# Antibody Fv variants against a RelE/ParE family toxin

The target is a RelE/ParE family toxin of a type II toxin-antitoxin system from Gemmataceae, and the sequence used may be one domain of the protein. The site is a mostly helical surface that mixes hydrophobic and charged side chains.

Target sequence: MAPERTIHKSEVATADLTELADHFLERAGPAVALRFLDAAEHAFEQLVAMPRIGAVLGLDELPYEDIRRWQIDGFGRLMILYREVADGVEVIRVLHAARDIPAVLRTVPA

Starting antibody Fv: VH: EVQLQESGPGLVKPGGSLSLSCAASGFTSDYYLMSWVRQTPERGLEWVAYILSGSPLLYAPSTVKGRFTVSRDNAKNTLYLQMNSLTSEDTAVYYCAAMIYRYGKGYSYWGQGTLVTVSS VL: DIQMTQSPASLSASVGDRVTITCRASENVYDFLAWYQQKPGKSPKLLVYNANSLAEGVPSRFSGSGSGTDFSLTISSLQPEDFATYYCQHLYGVDLTFGSGTKLEIK

Backbone model:
Amino acid sequence: MAPERTIHKSEVATADLTELADHFLERAGPAVALRFLDAAEHAFEQLVAMPRIGAVLGLDELPYEDIRRWQIDGFGRLMILYREVADGVEVIRVLHAARDIPAVLRTVPA
Amino acid sequence: EVQLQESGPGLVKPGGSLSLSCAASGFTSDYYLMSWVRQTPERGLEWVAYILSGSPLLYAPSTVKGRFTVSRDNAKNTLYLQMNSLTSEDTAVYYCAAMIYRYGKGYSYWGQGTLVTVSS
Amino acid sequence: DIQMTQSPASLSASVGDRVTITCRASENVYDFLAWYQQKPGKSPKLLVYNANSLAEGVPSRFSGSGSGTDFSLTISSLQPEDFATYYCQHLYGVDLTFGSGTKLEIK
């Protein structure tokens, strides 16, 4: 196991988490929203421990060829898009699996 | 150990304003719900406002919406309650409280409470 | 808004008695219900979450039951330290409404 590795959340990924939490809070209340956030943090810990555990997304386009996906336990329609980096993992997006992933990735600032 | 500490008691005349703060420490999770809950002998416990960590959205009941504003300083881990246009019906003990998923789906952490008195 | 009707408002009982306090929601709150104990001059303390799960450190003489709209808190054998006011609270949706409270007094 590598020494202490870090979860890097992009600004867009942080906004994704906030928007999803607010959605759950509005629809089902704070208990469900907190369960989502806890499940997401657990998923991030899994990725730091095993950065290659998620399936490669399979896009042919640079810079997206190393992006992996991982689902959030208990919220199976939601997935984390991430990549391995030198000191841990970078969380790029957290979003619903039905979204057009290539289109969504192209909207992330360079 | 999680600790919540409200600002000290306040006395204000009707129509006046008062700001409360709640300093939080000891959380091991980045995500929790911080809330203001007030209490009188006549009405018991009433939720006043809450904000989820990481969210700009606040929630408050109609009885105080528009008069009370909640905000959070994440760097200081401090919750604020700005109360305006106060009336005698706002006299209560105000608690800061917090909920995290891990410790049950309820308010597991409470401050000691601070008395707000609205009286001429 | 979901209203919470808590009963009785007050109750007198003796050490060793079994008591039951009820809470009724005006709409289905599933199992999103908590119970709190509050002693005079102190902050509330969480006893039960998810309708029937005991919070950490709560004695096993306390139990919660129910789902949907009808809930109860039972203390199987009252101890001197159990004389307090008890509140239910639903946690379903954005309104986090408390019951009006039940004051449990020594007979």
């Amino acid at each position: 196991m590598a020494p202490e590795r870090t979860i890097h959340k992009s600004e867009v990924a942080t906004a994704d988490l906030t928007e999803l939490a607010d959605h759950f809070l509005e629809r089902a209340g704070p208990a469900v929203a907190l369960r989502f956030l806890d499940a997401a943090e657990h998923a991030f810990e899994q990725l730091v421990a095993m950065p290659r555990i998620g399936a490669v997304l399979g896009l042919d386009e640079l810079p997206y060829e190393d992006i992996r996906r991982w689902q959030i336990d208990g919220f199976g329609r939601l997935m984390i898009l991430y990549r391995e980096v030198a000191d841990g993992v970078e969380v790029i997006r957290v979003l619903h699996a039905a979204r057009d992933i290539p289109a969504v990735l192209r909207t992330v600032p360079a | 150990e999680v600790q919540l500490q409200e600002s000290g008691p306040g006395l204000v005349k009707p129509g006046g304003s008062l700001s409360l703060s709640c300093a939080a420490s000891g959380f091991t999770s980045d995500y929790y719900l911080m809330s203001w809950v007030r209490q009188t002998p006549e009405r018991g416990l009433e939720w006043v406002a809450y904000i989820l960590s990481g969210s700009p959205l606040l929630y408050a009941p109609s009885t105080v919406k528009g008069r009370f504003t909640v905000s959070r300083d994440n760097a200081k881990n401090t919750l604020y309650l700005q109360m305006n246009s106060l009336t005698s019906e706002d006299t209560a003990v105000y608690y800061c409280a917090a909920m995290i998923y891990r410790y049950g789906k309820g308010y597991s952490y409470w401050g000691q409470g601070t008395l707000v008195t609205v009286s001429s | 808004d979901i209203q919470m009707t808590q009963s009785p408002a007050s109750l007198s009982a003796s050490v060793g008695d079994r008591v039951t306090i009820t809470c009724r929601a005006s709409e289905n709150v599933y199992d999103f219900l908590a119970w709190y104990q509050q002693k005079p001059g102190k902050s509330p303390k969480l006893l039960v979450y998810n309708a029937n799960s005991l919070a950490e450190g709560v004695p096993s003489r306390f139990s919660g039951s129910g789902s949907g709209t009808d809930f109860s808190l039972t203390i199987s054998s009252l101890q001197p330290e159990d004389f307090a006011t008890y509140y239910c609270q639903h946690l379903y949706g954005v309104d986090l409404t408390f019951g009006s409270g039940t004051k449990l007094e020594i007979k």

All structures and outcomes here are computed rather than measured, so every effect on binding is a prediction. The prefixes H: and L: mark the antibody's heavy and light chains, and residues without a prefix belong to the target. Numbering runs sequentially along each chain.

In the starting model, the heavy chain lies along the target from D22 to E41, while the light chain meets the turn at A28 to V32. Each variant is made from and compared with the working design, the best one so far, which is initially the starting Fv.

## 1. H:Y31F, H:Y101R and L:G93S

Together, these replacements are predicted to be strongly deleterious. In the working design, H:Y31 in CDR-H1 rests against L37 and E41 and hydrogen-bonds to E41. H:Y101 in CDR-H3 lies against D38, and L:G93 in CDR-L3 forms a backbone-to-backbone hydrogen bond with A28. The variant has no reliable modelled pose, and the loss cannot be assigned to any one replacement.

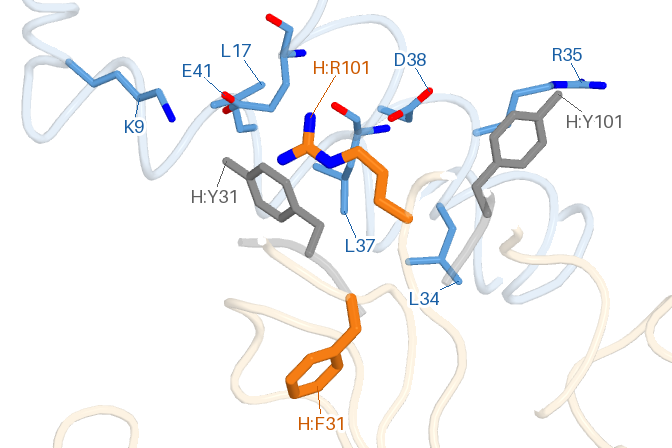
H:Y31F and H:Y101R are laid onto the earlier pose near L37, D38 and E41, with old side chains gray, new ones orange and target residues blue. Only one of the repeated predictions is pictured each time, with dashes for its possible hydrogen bonds; some don't hold up in repeat predictions, and the text doesn't count them.

## 2. L:G93S

With L:G93S alone, predicted binding is weaker. The backbone bond to A28 disappears, and serine only grazes L25, G29 and P30. Heavy-chain gains, including a hydrogen bond from H:Y59 to E26, do not compensate. Glycine allows backbone conformations that other residues disfavor, which may help CDR-L3 meet this turn.

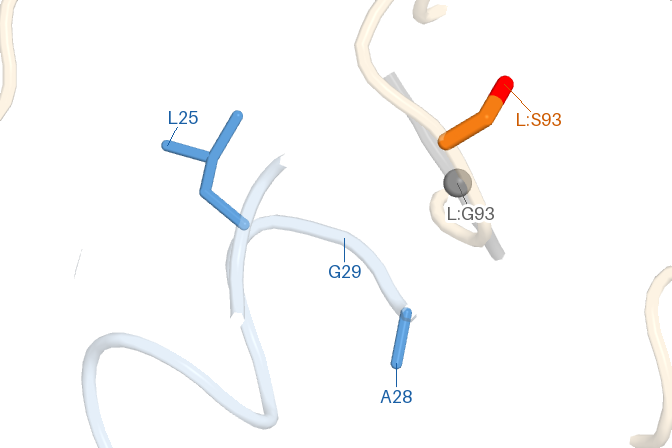
L:G93S is shown with L25, A28 and G29.

## 3. L:G93I

The L:G93I variant is predicted to bind worse. It too loses the A28 bond, and the larger hydrophobic side chain merely brushes G29 and P30. Neighboring L:Y92 gains a backbone bond to G29, suggesting that the loop shifts without finding a better fit.

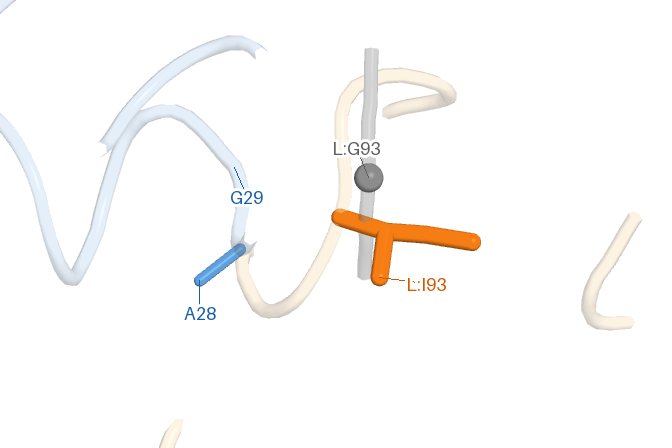
L:G93I is shown beside A28 and G29.

## 4. H:L52P

The modelled interface deteriorates sharply with H:L52P. The original leucine in CDR-H2 sits against L25 and L34, whereas the variant cannot be placed with confidence. Proline has less reach and restricts the backbone, and either property could disturb this hydrophobic contact.

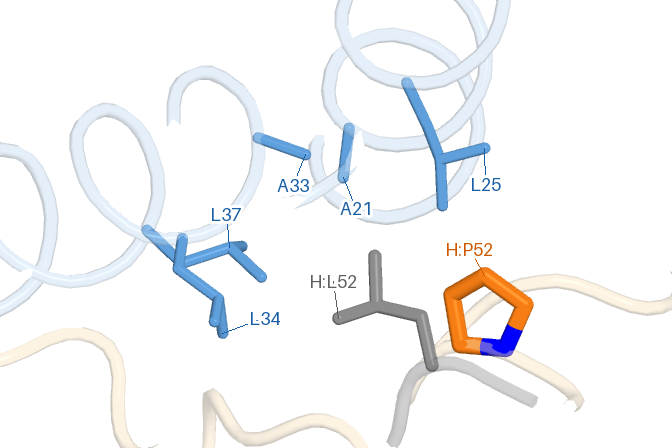
H:L52P is laid onto the earlier pose near L25, L34 and L37.

## 5. H:L52N

H:L52N is predicted to bind much worse, again without a dependable pose. Asparagine resembles leucine in shape but ends in a polar amide. It probably lacks the nonpolar surface needed to cover L25 and L34.

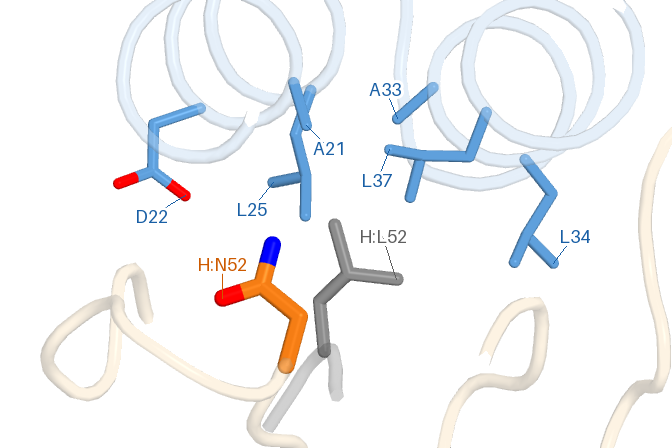
H:L52N is overlaid on the earlier pose near D22, L25 and L34.

## 6. H:Y31D

Predicted binding is weaker with H:Y31D. Aspartate still touches L37 but loses both the packing and the hydrogen bond that tyrosine makes with E41. Its short reach is a likely cause, and a negative charge near E41 may add a penalty.

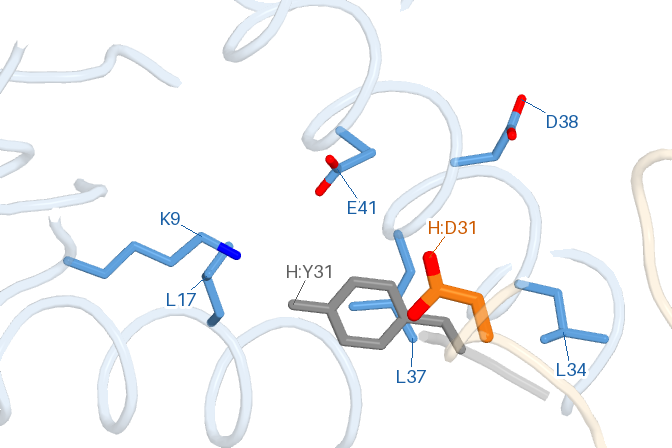
H:Y31D is shown with L37, D38 and E41.

## 7. H:L33R

H:L33R is predicted to be highly deleterious. This CDR-H1 leucine lies against P30, and no trustworthy pose emerges with arginine in its place. A long, charged side chain may be hard to accommodate against the nonpolar proline ring.

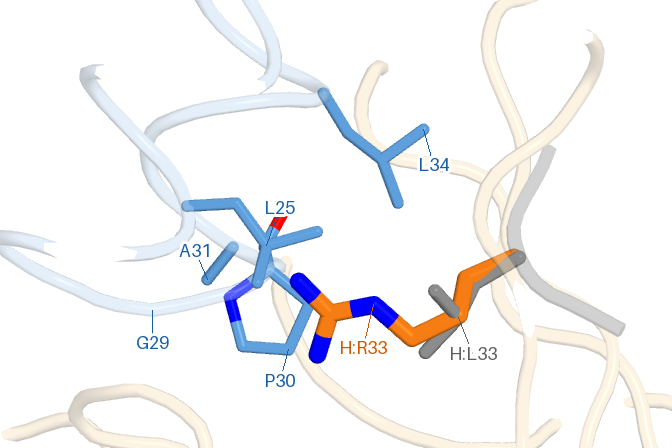
H:L33R is laid onto the earlier pose near P30, A31 and L34.

## 8. H:Y31T

With H:Y31T, the modelled interface deteriorates. Like aspartate, threonine keeps L37 and loses E41. Because threonine is uncharged, the shared result suggests that tyrosine's size and reach matter, beyond any charge repulsion.

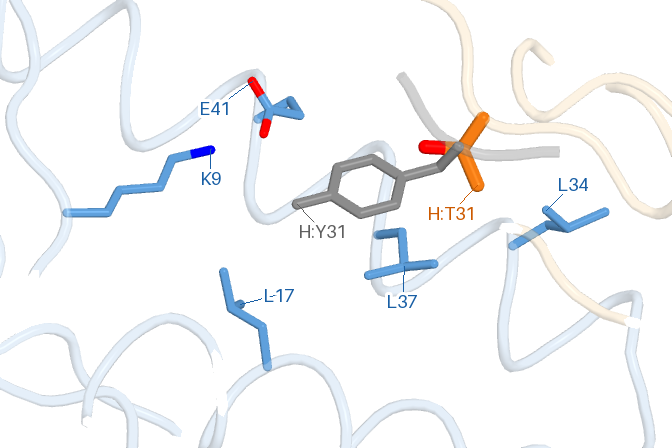
H:Y31T is shown near L37 and E41.

## 9. H:Y31S, H:L33H and H:Y59W

This combination is predicted to bind far worse. It shortens the side chain that reaches E41, puts a polar ring in place of the leucine on P30, and enlarges the CDR-H2 residue that rests on L25. The model settles on no convincing pose, and the individual effects cannot be separated.

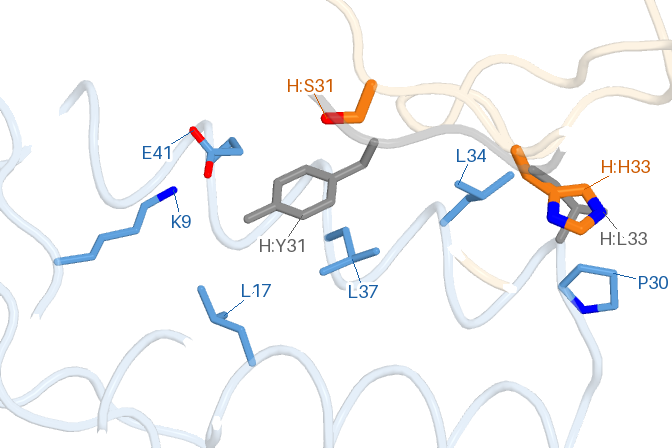
H:Y31S and H:L33H are overlaid on the earlier pose near P30, L37 and E41.

## 10. H:L52I, H:Y101F and L:G93S

Predicted binding is much weaker with these replacements. H:L52I moves a branch point in the side chain facing L25 and L34, and H:Y101F removes the hydroxyl from the ring beside D38. L:G93S is already unfavorable alone. With no reliable pose, it is unclear what the conservative heavy-chain replacements contribute.

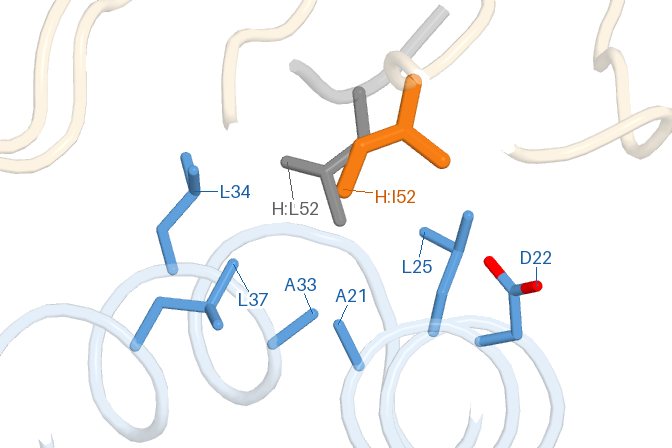
H:L52I is shown with L25, L34 and L37.

## 11. L:F32D

L:F32D is predicted to be beneficial, and this variant becomes the working design. The phenylalanine in CDR-L1 lies against A31 and V32, whereas aspartate makes no persistent target contact. The hydrogen bonds from H:Y31 to E41 and from L:G93 to A28 also drop out. These contacts do not explain the gain, although it suggests that an aromatic ring is dispensable here.

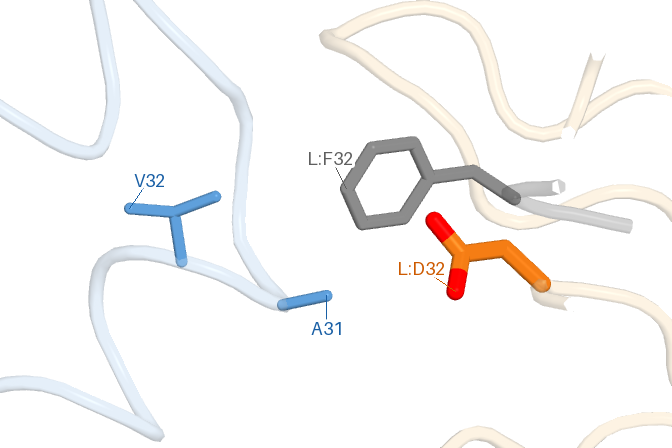
L:F32D is shown with A31 and V32.

## 12. L:G93T

The L:G93T variant is predicted to bind far worse and has no dependable pose. Glycine now only skims A28, G29 and P30, so losing a steady hydrogen bond cannot be the explanation. Threonine branches close to the backbone and may crowd the turn or restrict the loop.

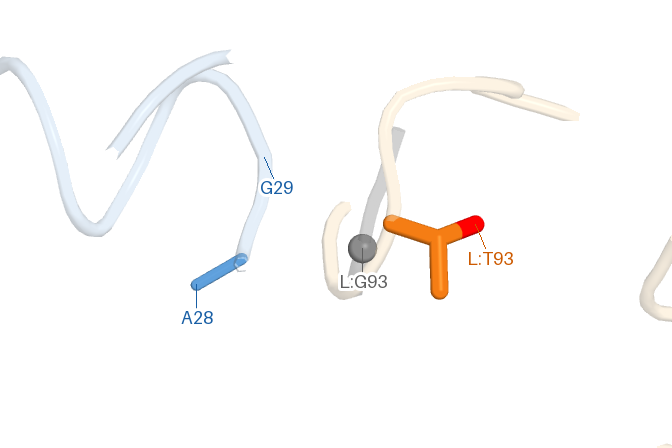
L:G93T is shown beside A28 and G29.

## 13. L:L96Q

With L:L96Q, the modelled interface deteriorates severely. Leucine at this CDR-L3 position rests on P30, and the glutamine variant cannot be positioned reliably. A polar amide is probably a poor partner for the proline ring.

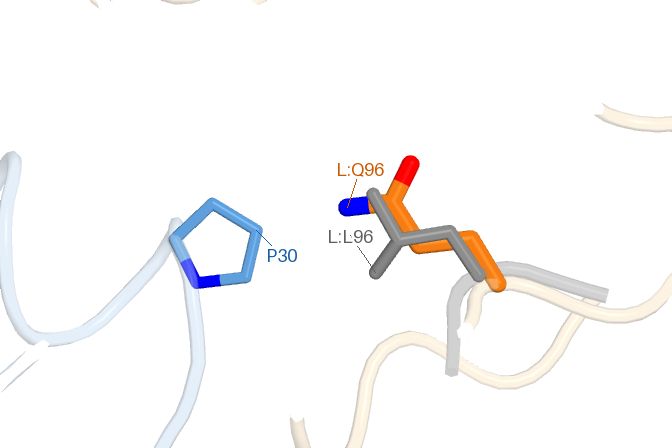
L:L96Q is shown with P30.

## 14. H:K105I

H:K105I is predicted to be roughly neutral and is not carried forward. Both side chains at this CDR-H3 position touch A31, and H:L57 gains contact with D22. The A31 contact appears to need only some aliphatic surface, which either residue supplies.

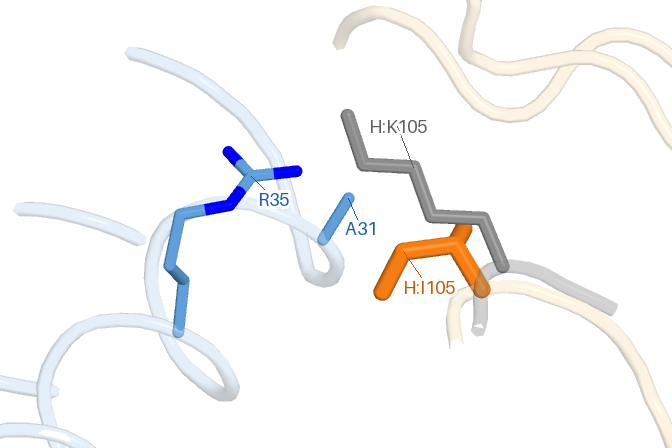
H:K105I is shown near A31 and R35.

## 15. L:L96V

Predicted binding is weaker for L:L96V. Valine still touches P30, and H:L57 again picks up D22, so no lost contact accounts for the decline. The shorter side chain may cover P30 less fully. Taken with L:L96Q, this suggests that both hydrophobicity and length count.

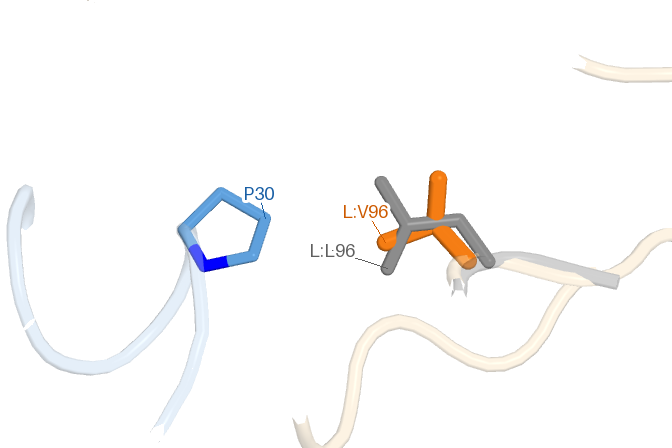
L:L96V is shown against P30.

## 16. H:G106F

The modelled interface improves with H:G106F, which joins L:F32D in the working design. Glycine at this CDR-H3 position has no lasting target contact, while phenylalanine settles against A31 and L34, plausibly covering open hydrophobic surface.

The surrounding contacts also rearrange. H:L57 meets D22 and H:Y59 hydrogen-bonds to D22 and E26, while H:Y50 leaves P30 and H:K105 leaves A31. Some of the benefit may therefore be indirect.

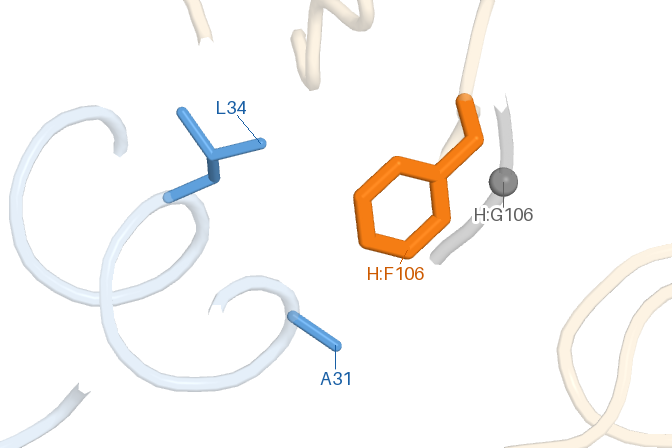
H:G106F is shown near A31 and L34, with the old binder laid onto the new pose.

## 17. H:L52R, H:Y103G and L:G93S

This variant is predicted to bind better and becomes the working design. H:L52, which by now touches A21, L34 and L37, gives way to an arginine that keeps A21 and L37, forms a salt bridge with D22 and hydrogen-bonds to the T18 backbone. Unlike proline or asparagine, arginine offers a long aliphatic stem for packing and a charged tip that can reach an acidic partner.

H:Y103G in CDR-H3 preserves a backbone hydrogen bond to D38, and H:G104 adds its own. L:G93S gives up the A28 bond, which glycine had regained, and only grazes G29 and P30. Elsewhere, H:L33 moves from P30 to L34 and H:Y101 bonds to R35, while H:Y59 loses its D22 bond and H:F106 loses A31.

The arginine contacts are a plausible source of the gain, but no variant isolates them. L:G93S, unfavorable alone in the starting Fv, may simply be tolerated here.

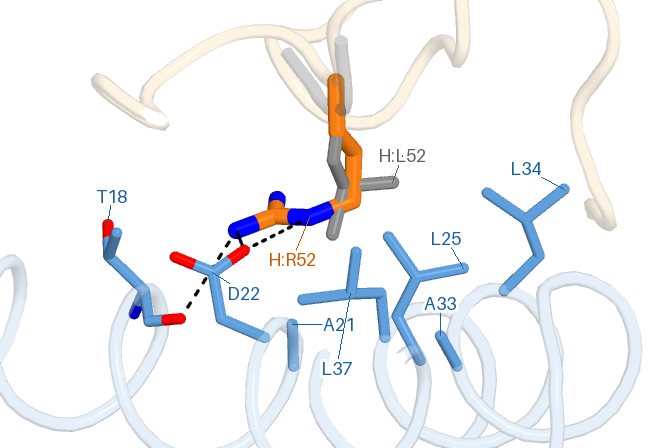
H:L52R is shown with T18, A21, D22, L34 and L37.

## The resulting design

The best design overall carries H:L52R, H:Y103G, H:G106F, L:F32D and L:G93S. It is predicted to bind far better than the starting Fv, and its interface is modelled with confidence.

Final antibody Fv: VH: EVQLQESGPGLVKPGGSLSLSCAASGFTSDYYLMSWVRQTPERGLEWVAYIRSGSPLLYAPSTVKGRFTVSRDNAKNTLYLQMNSLTSEDTAVYYCAAMIYRGGKFYSYWGQGTLVTVSS VL: DIQMTQSPASLSASVGDRVTITCRASENVYDDLAWYQQKPGKSPKLLVYNANSLAEGVPSRFSGSGSGTDFSLTISSLQPEDFATYYCQHLYSVDLTFGSGTKLEIK

In this model, L:D32 touches A31 and forms a salt bridge with R35, contacts not seen when it was introduced. H:Y31 hydrogen-bonds to both K9 and E41.

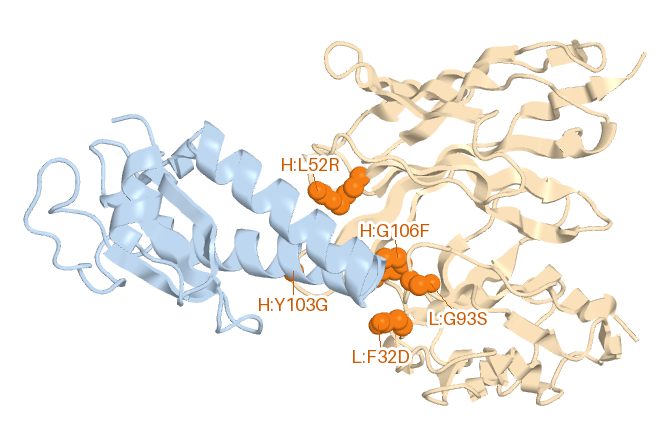
The final complex shows the target in pale blue, the binder in pale orange and side chains that differ from the start as orange spheres.

## What the target wants from a binder

The predictions favor nonpolar cover over P30, A31, L34 and L37. Leucine suits L:96 against P30, and H:L33, H:M99 and H:Y101 gather on L34. Phenylalanine is favored over glycine at H:106, although its contacts shift in the final model, and H:105 accepts lysine or isoleucine.

Around this patch, the predictions favor polar partners with enough reach: tyrosine at H:31 for K9 and E41, at H:59 for E26 and at H:101 for R35. Aspartate at L:32 complements R35, and arginine at H:52 complements D22, though the latter is tested only in combination. Backbone groups in CDR-H3 engage D38, and those in CDR-L3 engage G29 and A31.

The predictions argue against short side chains at H:31, proline or asparagine at H:52, arginine at H:33, and glutamine or valine at L:96. At L:93, every single replacement tried is predicted to be deleterious, so glycine is the safer default despite the serine in the final design.